# Mutating a minibinder against tryptophan 2,3-dioxygenase

The target is tryptophan 2,3-dioxygenase from Nocardia.

Target sequence: MGTDHDGMTYAEYLHLDRVLDAQYPRAEPEEHDELMFIIHHQVTELWFKLLLHEVAATRTAFRADAADWAALSRAARVLTHMNDQWRVLDTLTPEAFHRFRHALGSASGLFSVQYRALEYLLGKRHPGWNAVAATDADQPSVFDEFLRFLHRRGHPVPDRYLHRDWRDRRDTGPQLDRVLERICARGGDERLLCEELAAIDGLLREWRLRHLQLVERLLGGSPGTGGTAGVGYLKMTVDDLHFPELARFTCDPNA

Starting minibinder: MKYSKKLIALFMRLEYGDYIYDYFKDDGIKIENLDDDELVDVSEKYFDDNGIDIEEIIDYFMV

The two are predicted to dock like this:
Amino acid sequence: MGTDHDGMTYAEYLHLDRVLDAQYPRAEPEEHDELMFIIHHQVTELWFKLLLHEVAATRTAFRADAADWAALSRAARVLTHMNDQWRVLDTLTPEAFHRFRHALGSASGLFSVQYRALEYLLGKRHPGWNAVAATDADQPSVFDEFLRFLHRRGHPVPDRYLHRDWRDRRDTGPQLDRVLERICARGGDERLLCEELAAIDGLLREWRLRHLQLVERLLGGSPGTGGTAGVGYLKMTVDDLHFPELARFTCDPNA
Amino acid sequence: MKYSKKLIALFMRLEYGDYIYDYFKDDGIKIENLDDDELVDVSEKYFDDNGIDIEEIIDYFMV
């Protein structure tokens, strides 16, 4: 910040020469709408970067026997904003998209390194991908650290969740249900933390669902309707939660 | 083939992984032990048997 140096400009602080020079539409002849498509995805990647930052801070706090309520709140607000952001892409017609679609080549949001890192940070482990995953795949996820945090707070988390190979997929069966039921009944900060983690998971699921709906509209087809079952399968993967254990226990004290 | 075997294998691990893992685990096959070429070859039979065009599905993730 302020020193006895010459003042740093707004453009220098934000590196606007790099940021605003990073859009390279590929369609020939030029397609007006391609720039918006590029910018949407670049902004999404910047929000993923912030999500990773806040969720990693949340993991660090749990590891230190604390709760970072500010990081959790900001993560939820970023995801809410990212869900609203789809409305800009809703202005893209299928006809306009098809005019530049082939210019994308094999560039796919599937290969977003940051999205996959976010999945792993939250607790996903993809079978057979552990060997190529980032170094974080061998670390406890935010959910693993939450369970360890609960254990240190006196909750009887089964040992299988406290001492395991973090690269392996977590057992999402009913073995945590009793612990979570007690937390719901007891109330307090642990219940609120469960609710916040579940809310973040739900917002990310909503983001994936809106993405799939956009893809279905833009591609104009139902490639799975003729017996491929591909769209139905994709819809199932959208509904995969990072914390399915938490989704099963909605704590409603006023029911 | 529109996409490389490496890219198809990555997609299979990331988006079909849990279903493919459970499907082939019962047959004694562990997808973690397969290289990319092996995974694609094994999974093509699964997708053919179920009427799934894997490259068409990957196209959905191009948006």
């Amino acid at each position: 910040m302020g020193t006895d140096h010459d003042g740093m400009t707004y453009a220098e602080y934000l590196h606007l020469d790099r940021v605003l020079d990073a859009q390279y539409p590929r369609a020939e002849p030029e397609e007006h709408d391609e720039l918006m498509f590029i910018i949407h995805h670049q902004v999404t990647e910047l929000w993923f970067k912030l999500l990773l930052h806040e969720v990693a801070a949340t993991r660090t706090a749990f590891r230190a026997d604390a709760a970072d309520w500010a990081a959790l709140s900001r993560a939820a607000r970023v995801l809410t904003h990212m869900n609203d952001q789809w409305r800009v892409l809703d202005t893209l017609t299928p006809e306009a998209f098809h005019r530049f679609r082939h210019a994308l080549g094999s560039a796919s949001g599937l290969f977003s390194v940051q999205y996959r890192a976010l999945e792993y940070l939250l607790g996903k482990r993809h079978p057979g991908w552990n060997a190529v995953a980032a170094t974080d795949a061998d670390q406890p996820s935010v959910f693993d650290e939450f369970l360890r945090f609960l254990h240190r707070r006196g909750h009887p988390v089964p040992d299988r969740y406290l001492h395991r190979d973090w690269r392996d997929r977590r057992d999402t069966g009913p073995q945590l249900d009793r612990v979570l039921e007690r937390i719901c009944a007891r109330g307090g900060d642990e219940r609120l933390l469960c609710e916040e983690l579940a809310a973040i998971d739900g917002l990310l699921r909503e983001w994936r669902l809106r993405h799939l709906q956009l893809v279905e509209r833009l591609l104009g087809g139902s490639p799975g309707t003729g017996g491929t079952a591909g769209v139905g399968y994709l819809k199932m993967t959208v509904d995969d939660l990072h914390f399915p254990e938490l989704a099963r226990f909605t704590c409603d004290p006023n029911a | 083939m529109k996409y490389s075997k490496k890219l198809i294998a990555l997609f299979m691990r990331l988006e079909y992984g849990d279903y493919i893992y459970d499907y082939f685990k019962d047959d004694g096959i562990k997808i973690e032990n397969l290289d990319d070429d092996e995974l694609v070859d094994v999974s093509e039979k699964y997708f053919d048997d179920n009427g799934i065009d894997i490259e068409e599905i990957i196209d959905y993730f191009m948006v």

All structures here are computed, and every binding outcome is inferred from them rather than measured.

## Round 1: Tyr16 to Lys

Tyr16, in the binder's first helix, becomes a positively charged lysine. The starting design, our parent, has no reliable placement on the target, so its contacts are unknown. With this mutation, the binder likely ranks alongside the parent. Its placement remains uncertain, and Tyr16 stays.

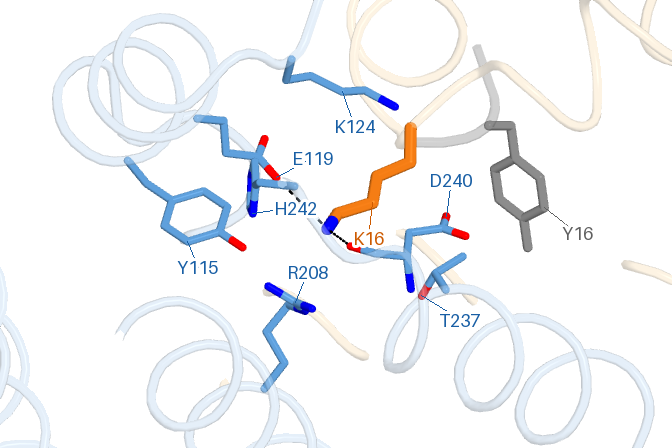
Tyr16 to Lys, with the parent laid onto the new pose, shows the old side chain in gray, the new in orange and target residues, including Arg208 and Asp240, in blue. These views use one predicted model apiece and draw its polar contacts as dashes; only those that persist from model to model count as bonds in the text.

## Round 2: Leu7 to Asp, Tyr16 to Met and Glu32 to Lys

The first helix takes an acid at position 7 and a flexible nonpolar chain at 16, while loop position 32 reverses its charge. Under these mutations, predicted binding is essentially unaffected. No definite interface emerges, and none is kept.

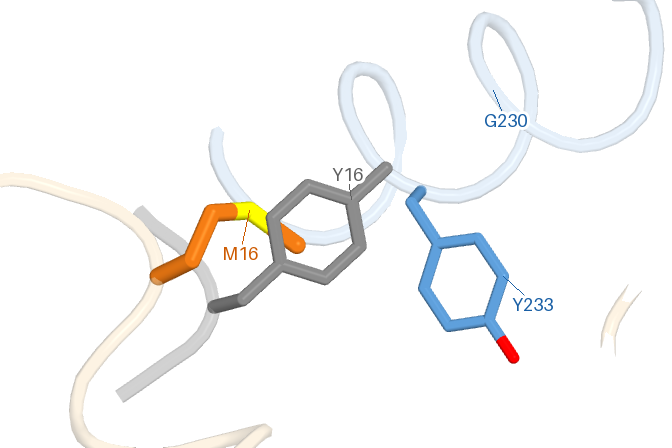
Tyr16 to Met is shown with target Gly230 and Tyr233.

## Round 3: Glu56 to Trp

Glu56, in the third helix and without known partners, becomes a large aromatic residue. Adding this mutation should make little difference to binding. Trp56 is modelled against target Gly230, Val231 and Leu234, but these contacts bring no evident advantage, and Glu56 stays.

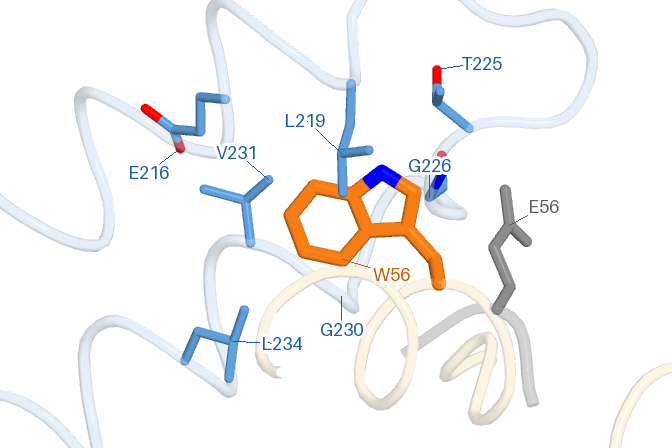
Glu56 to Trp appears with target residues including Gly230, Val231 and Leu234.

## Round 4: Ile52 to Glu

Ile52, in the loop before the third helix, trades a hydrophobic side chain for a charged one. Once mutated, the binder is expected to bind much as before. Neither residue can be assigned contacts, and the parent stands.

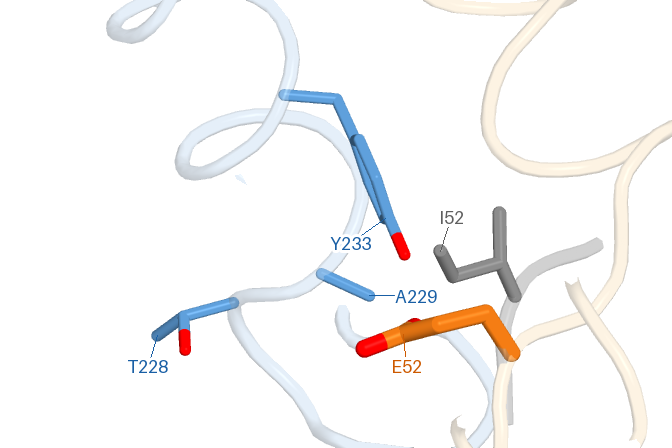
Ile52 to Glu is shown with target Thr228, Ala229 and Tyr233.

## Round 5: Tyr60 to Leu

Leucine removes the ring and hydroxyl of Tyr60 in the third helix. With this mutation, the binder likely ranks level with the parent. How it meets the target is still unresolved, and Tyr60 is retained.

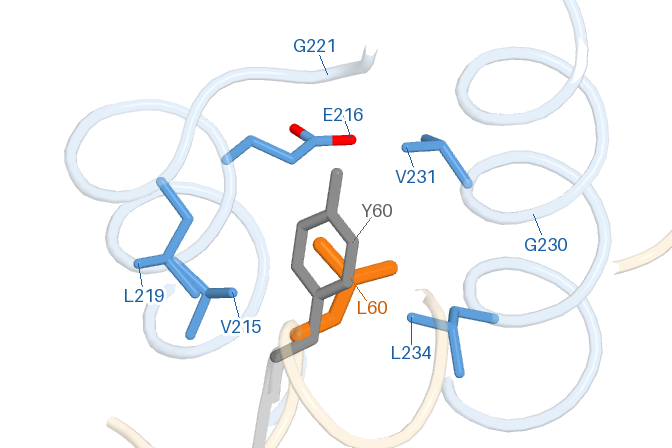
Tyr60 to Leu appears with target residues including Val215, Leu219 and Leu234.

## Round 6: Tyr16 to Glu, Tyr19 to Trp and Tyr60 to Met

Two first-helix tyrosines become an acid and a larger aromatic, and Tyr60 becomes a slender methionine. Under this combination, computed binding is about the same. The variant finds no dependable orientation and is set aside.

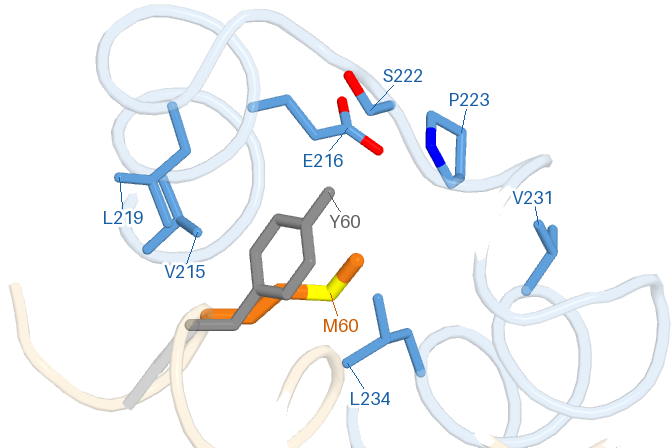
Tyr60 to Met is shown with target residues including Val215, Pro223 and Leu234.

## Round 7: Arg13 to Tyr, Tyr19 to Leu and Tyr21 to Arg

These first-helix mutations move a positive charge from position 13 to 21 and remove the ring at 19. Adding them should leave binding much as it is. The binder's placement stays uncertain, and the parent is unchanged.

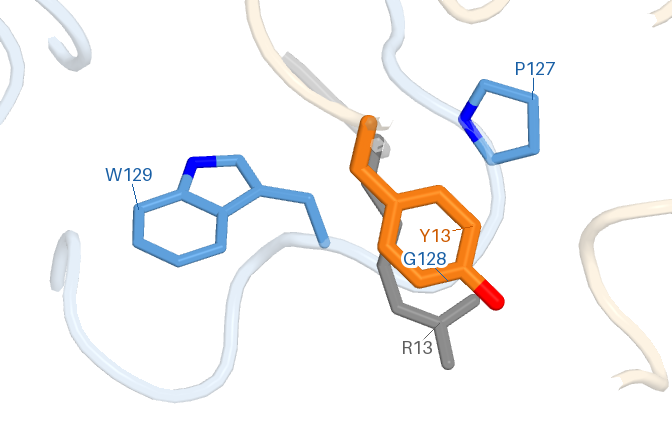
Arg13 to Tyr appears with target Pro127, Gly128 and Trp129.

## Round 8: Tyr16 to Ile

Binder Tyr16 now becomes a branched, nonpolar isoleucine. Once it is in place, the binder is predicted to bind as before, so it is not kept. Lysine, methionine, glutamate and isoleucine have all made little difference here, perhaps because there is no settled interface to disturb.

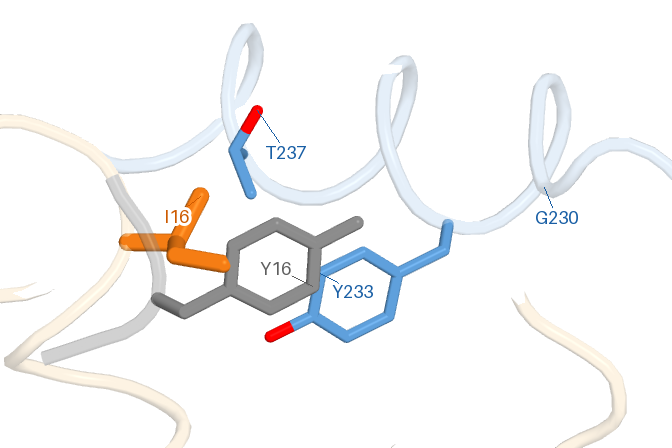
Tyr16 to Ile is shown with target Gly230, Tyr233 and Thr237.

## Round 9: Ile20 to Val

Valine shortens Ile20, in the first helix, by one carbon. With this mutation, the binder likely ranks beside the parent. There are no trustworthy contacts to compare, and Ile20 stays.

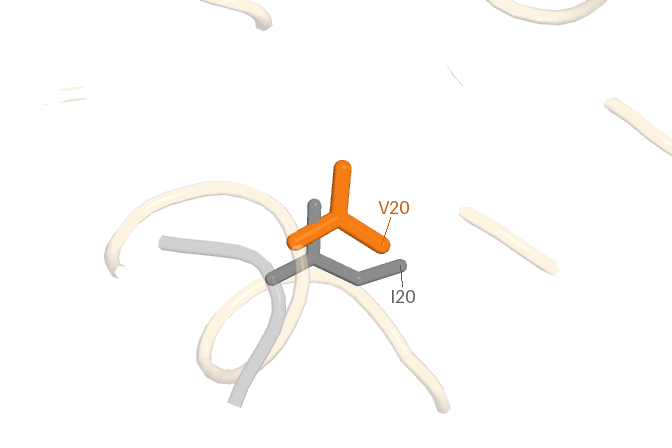
Ile20 to Val is shown with no target residue near enough to draw.

## Round 10: Leu14 to Glu

Leu14, in the first helix, exchanges its hydrocarbon side chain for an acidic one. Under this mutation, predicted binding is largely unchanged. The complex remains poorly defined, and Leu14 is retained.

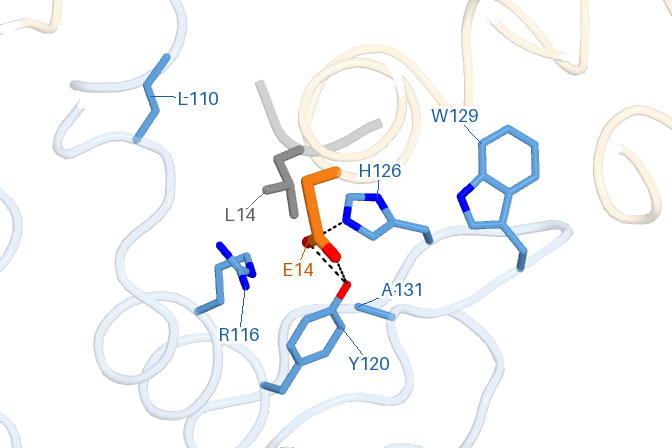
Leu14 to Glu appears with target residues including Arg116, His126 and Trp129.

## Round 11: Tyr19 to Leu

The leucine at binder position 19 from round 7 is now tried alone. Adding it should make binding no different. The binder again lacks a clear placement, and the starting design remains the parent.

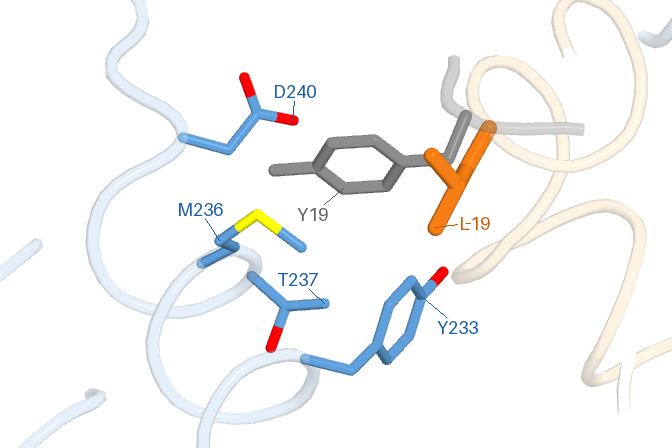
Tyr19 to Leu is shown with target Tyr233, Met236, Thr237 and Asp240.

## Round 12: Asp18 to Trp

Asp18, a small first-helix acid with no assignable contacts, becomes tryptophan. Once this mutation is made, the binder is predicted to bind far more tightly, and the variant becomes the parent.

Trp18 forms a hydrogen bond to the backbone of target Arg125 and rests against target Pro127 and Arg169, all loop residues. An indole offers a broad face for proline and arginine to lie against, plus an NH that can donate a hydrogen bond. The aspartate side chain offers neither, so this pairing of shape and polarity probably anchors the binder in a defined position.

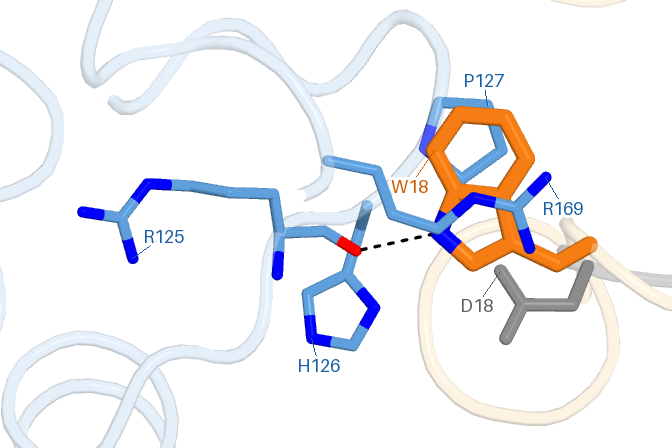
Asp18 to Trp appears with target Arg125, His126, Pro127 and Arg169.

## Round 13: Tyr60 to His

In the new parent, Tyr60 touches target Val215, Pro223 and Leu234. Histidine supplies a smaller, more polar ring. With this mutation, the binder likely ranks above the parent, and His60 is carried forward with Trp18.

His60 keeps those partners, adds target Leu219 and Ser222, and hydrogen bonds to the backbone of target Gly221. A ring with polar atoms may suit this spot, where nonpolar helix residues meet a loop backbone.

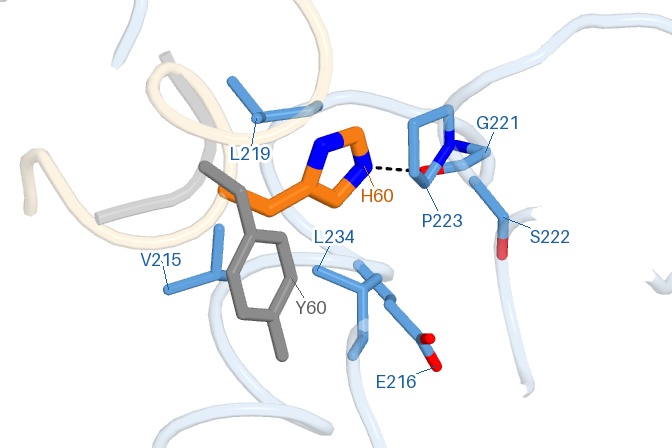
Tyr60 to His is shown with target residues including Val215, Gly221, Pro223 and Leu234.

## Round 14: Phe61 to Pro

Phe61, at the end of the third helix, lies against target Leu110 and Leu234, and its backbone hydrogen bonds to target Ser108. Under mutation to proline, predicted binding is far worse, and Phe61 stays.

The binder shifts, and Pro61 meets target Arg101 instead. Binder Tyr19 and Tyr46 lose target Met236 and Tyr233, respectively, and new contacts with target Ser106 and Thr237 do not compensate. Proline both removes the aromatic ring and constrains the backbone, and either effect could explain the loss.

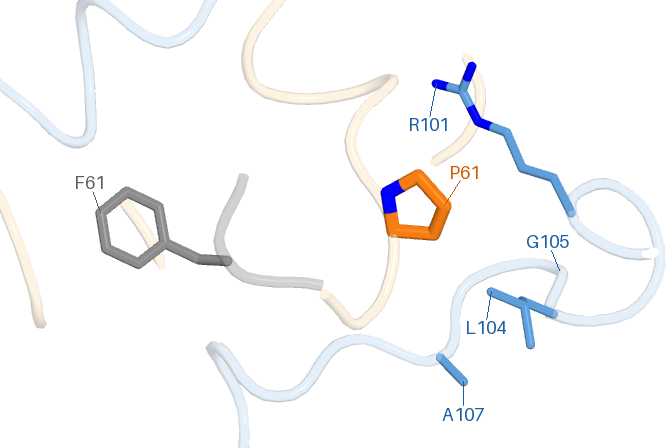
Phe61 to Pro, with the parent laid onto the new pose, appears with target Arg101, Leu104, Gly105 and Ala107.

## Round 15: Ile57 to Ser

Ile57, in the third helix, sits against target Pro223 and Leu234. Putting serine here should make binding weaker, and the parent is kept.

Ser57 makes no lasting contact with the target. Binder Tyr16 and Tyr46 also lose their hold on target Tyr233, although Leu14 and Trp18 gain contacts with target Leu110 and Arg125. Serine is probably too short and polar to cover this hydrophobic patch.

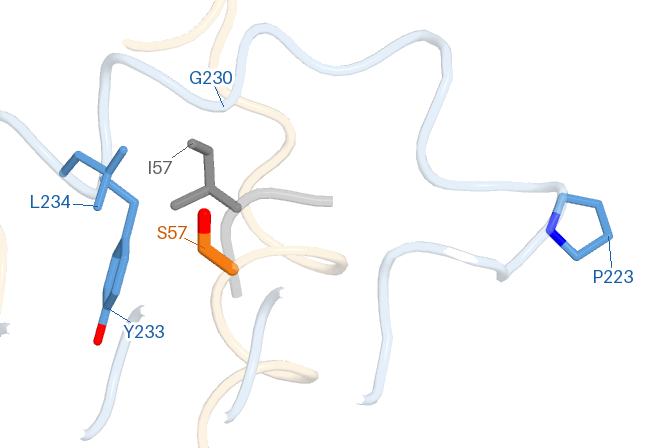
Ile57 to Ser is shown with target Pro223, Gly230, Tyr233 and Leu234.

## Round 16: Glu15 to Ile

Glu15, in the first helix, forms salt bridges with target Arg116 and Arg208 and touches target Leu110. Once isoleucine replaces it, the binder is expected to bind far more loosely, so Glu15 stays.

Ile15 keeps the leucine contact but cannot pair with the arginines. Hydrogen bonds from binder Leu14 to target His126 and from binder Tyr16 to target Tyr233 also disappear. The likely cost is leaving neighboring positive charges at the interface without their counter-charge.

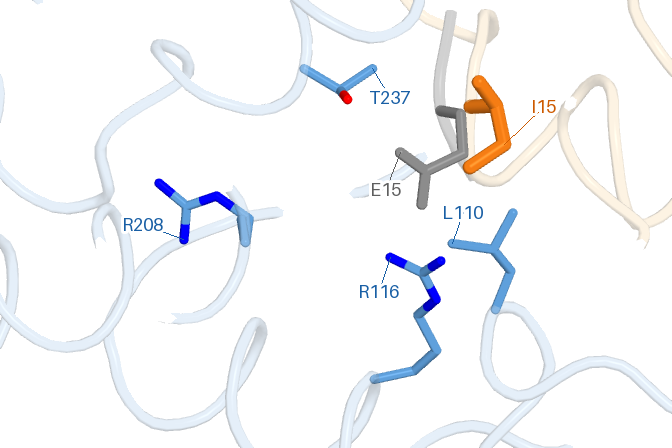
Glu15 to Ile appears with target Leu110, Arg116, Arg208 and Thr237.

## Round 17: Asp59 to Tyr

Asp59, in the third helix, forms a salt bridge with target Arg101. With tyrosine here, the binder likely ranks alongside the parent, and Asp59 is retained.

Tyr59 hydrogen bonds to that arginine through both backbone and side chain, and leans against it and target Leu219. Elsewhere, some contacts form while the binder's last two residues lose others. The gains and losses appear to cancel.

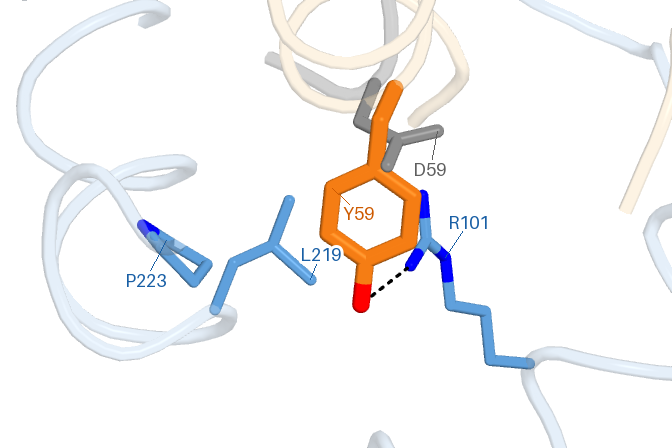
Asp59 to Tyr is shown with target Arg101, Leu219 and Pro223.

## Round 18: Tyr19 to Phe, Tyr21 to Glu and His60 to Tyr

In the first helix, Tyr19 touches target Met236 and hydrogen bonds to its backbone, while Tyr21 only grazes target Arg169. Binder His60 contacts target Val215, Leu219, Leu234 and the loop from Gly221 to Pro223. Under the three mutations, predicted binding is better, and all are carried forward.

Phe19 loses the hydrogen bond but lies against target Met236 and Asp240. Glu21 has no persistent target partner. Tyr60 touches target Val215, Glu216, Ser222 and Leu234, and hydrogen bonds to the Ser222 backbone. Binder Trp18 also settles against target Arg125, while binder Leu10 loses target Trp129.

The contacts do not single out a cause. Histidine outranks tyrosine when position 60 changes alone, so either the other mutations outweigh the reversal or the preference depends on context.

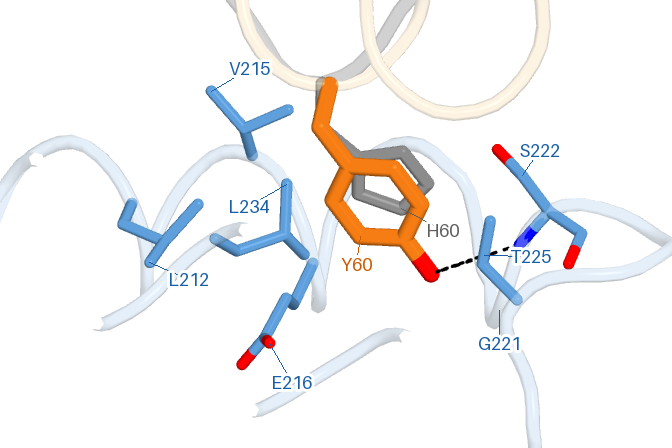
His60 to Tyr appears with target residues including Val215, Glu216, Ser222 and Leu234.

## The resulting design

The round 18 variant is the best overall, with a confidently modelled interface and far better predicted binding than the start. Its net mutations are Asp18 to Trp, Tyr19 to Phe and Tyr21 to Glu.

Final sequence: MKYSKKLIALFMRLEYGWFIEDYFKDDGIKIENLDDDELVDVSEKYFDDNGIDIEEIIDYFMV

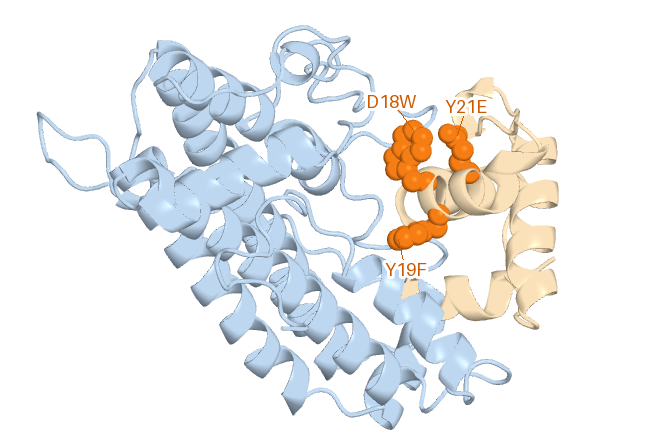
The whole complex shows the target in pale blue, the binder in pale orange and side chains that differ from the start as orange spheres.

## What this target wants from a binder

In the binder's first helix, the predictions most clearly favor tryptophan at 18, against target Arg125, Pro127 and Arg169, and an acid at 15, paired with target Arg116 and Arg208. In the third helix, they favor hydrophobic Ile57 and Phe61 against target Leu234. Position 60 appears suited to a ring that can hydrogen bond to the target's loop backbone, either histidine or tyrosine, while 59 accepts aspartate or tyrosine.

Other modelled contacts are less directly tested. Binder Leu7, Leu10, Phe11, Leu14 and Met62 surround target Phe111, binder Tyr16, Tyr46, Phe47, Asn50 and Ile52 gather around target Tyr233, and binder Phe19 covers target Met236. Several of these positions seem indifferent to mutation while the binder has no settled placement, which does not show that they are free to vary in the final interface.

The predictions disfavor aspartate at 18, a nonpolar replacement for the acid at 15, a small polar residue at 57 and proline at 61.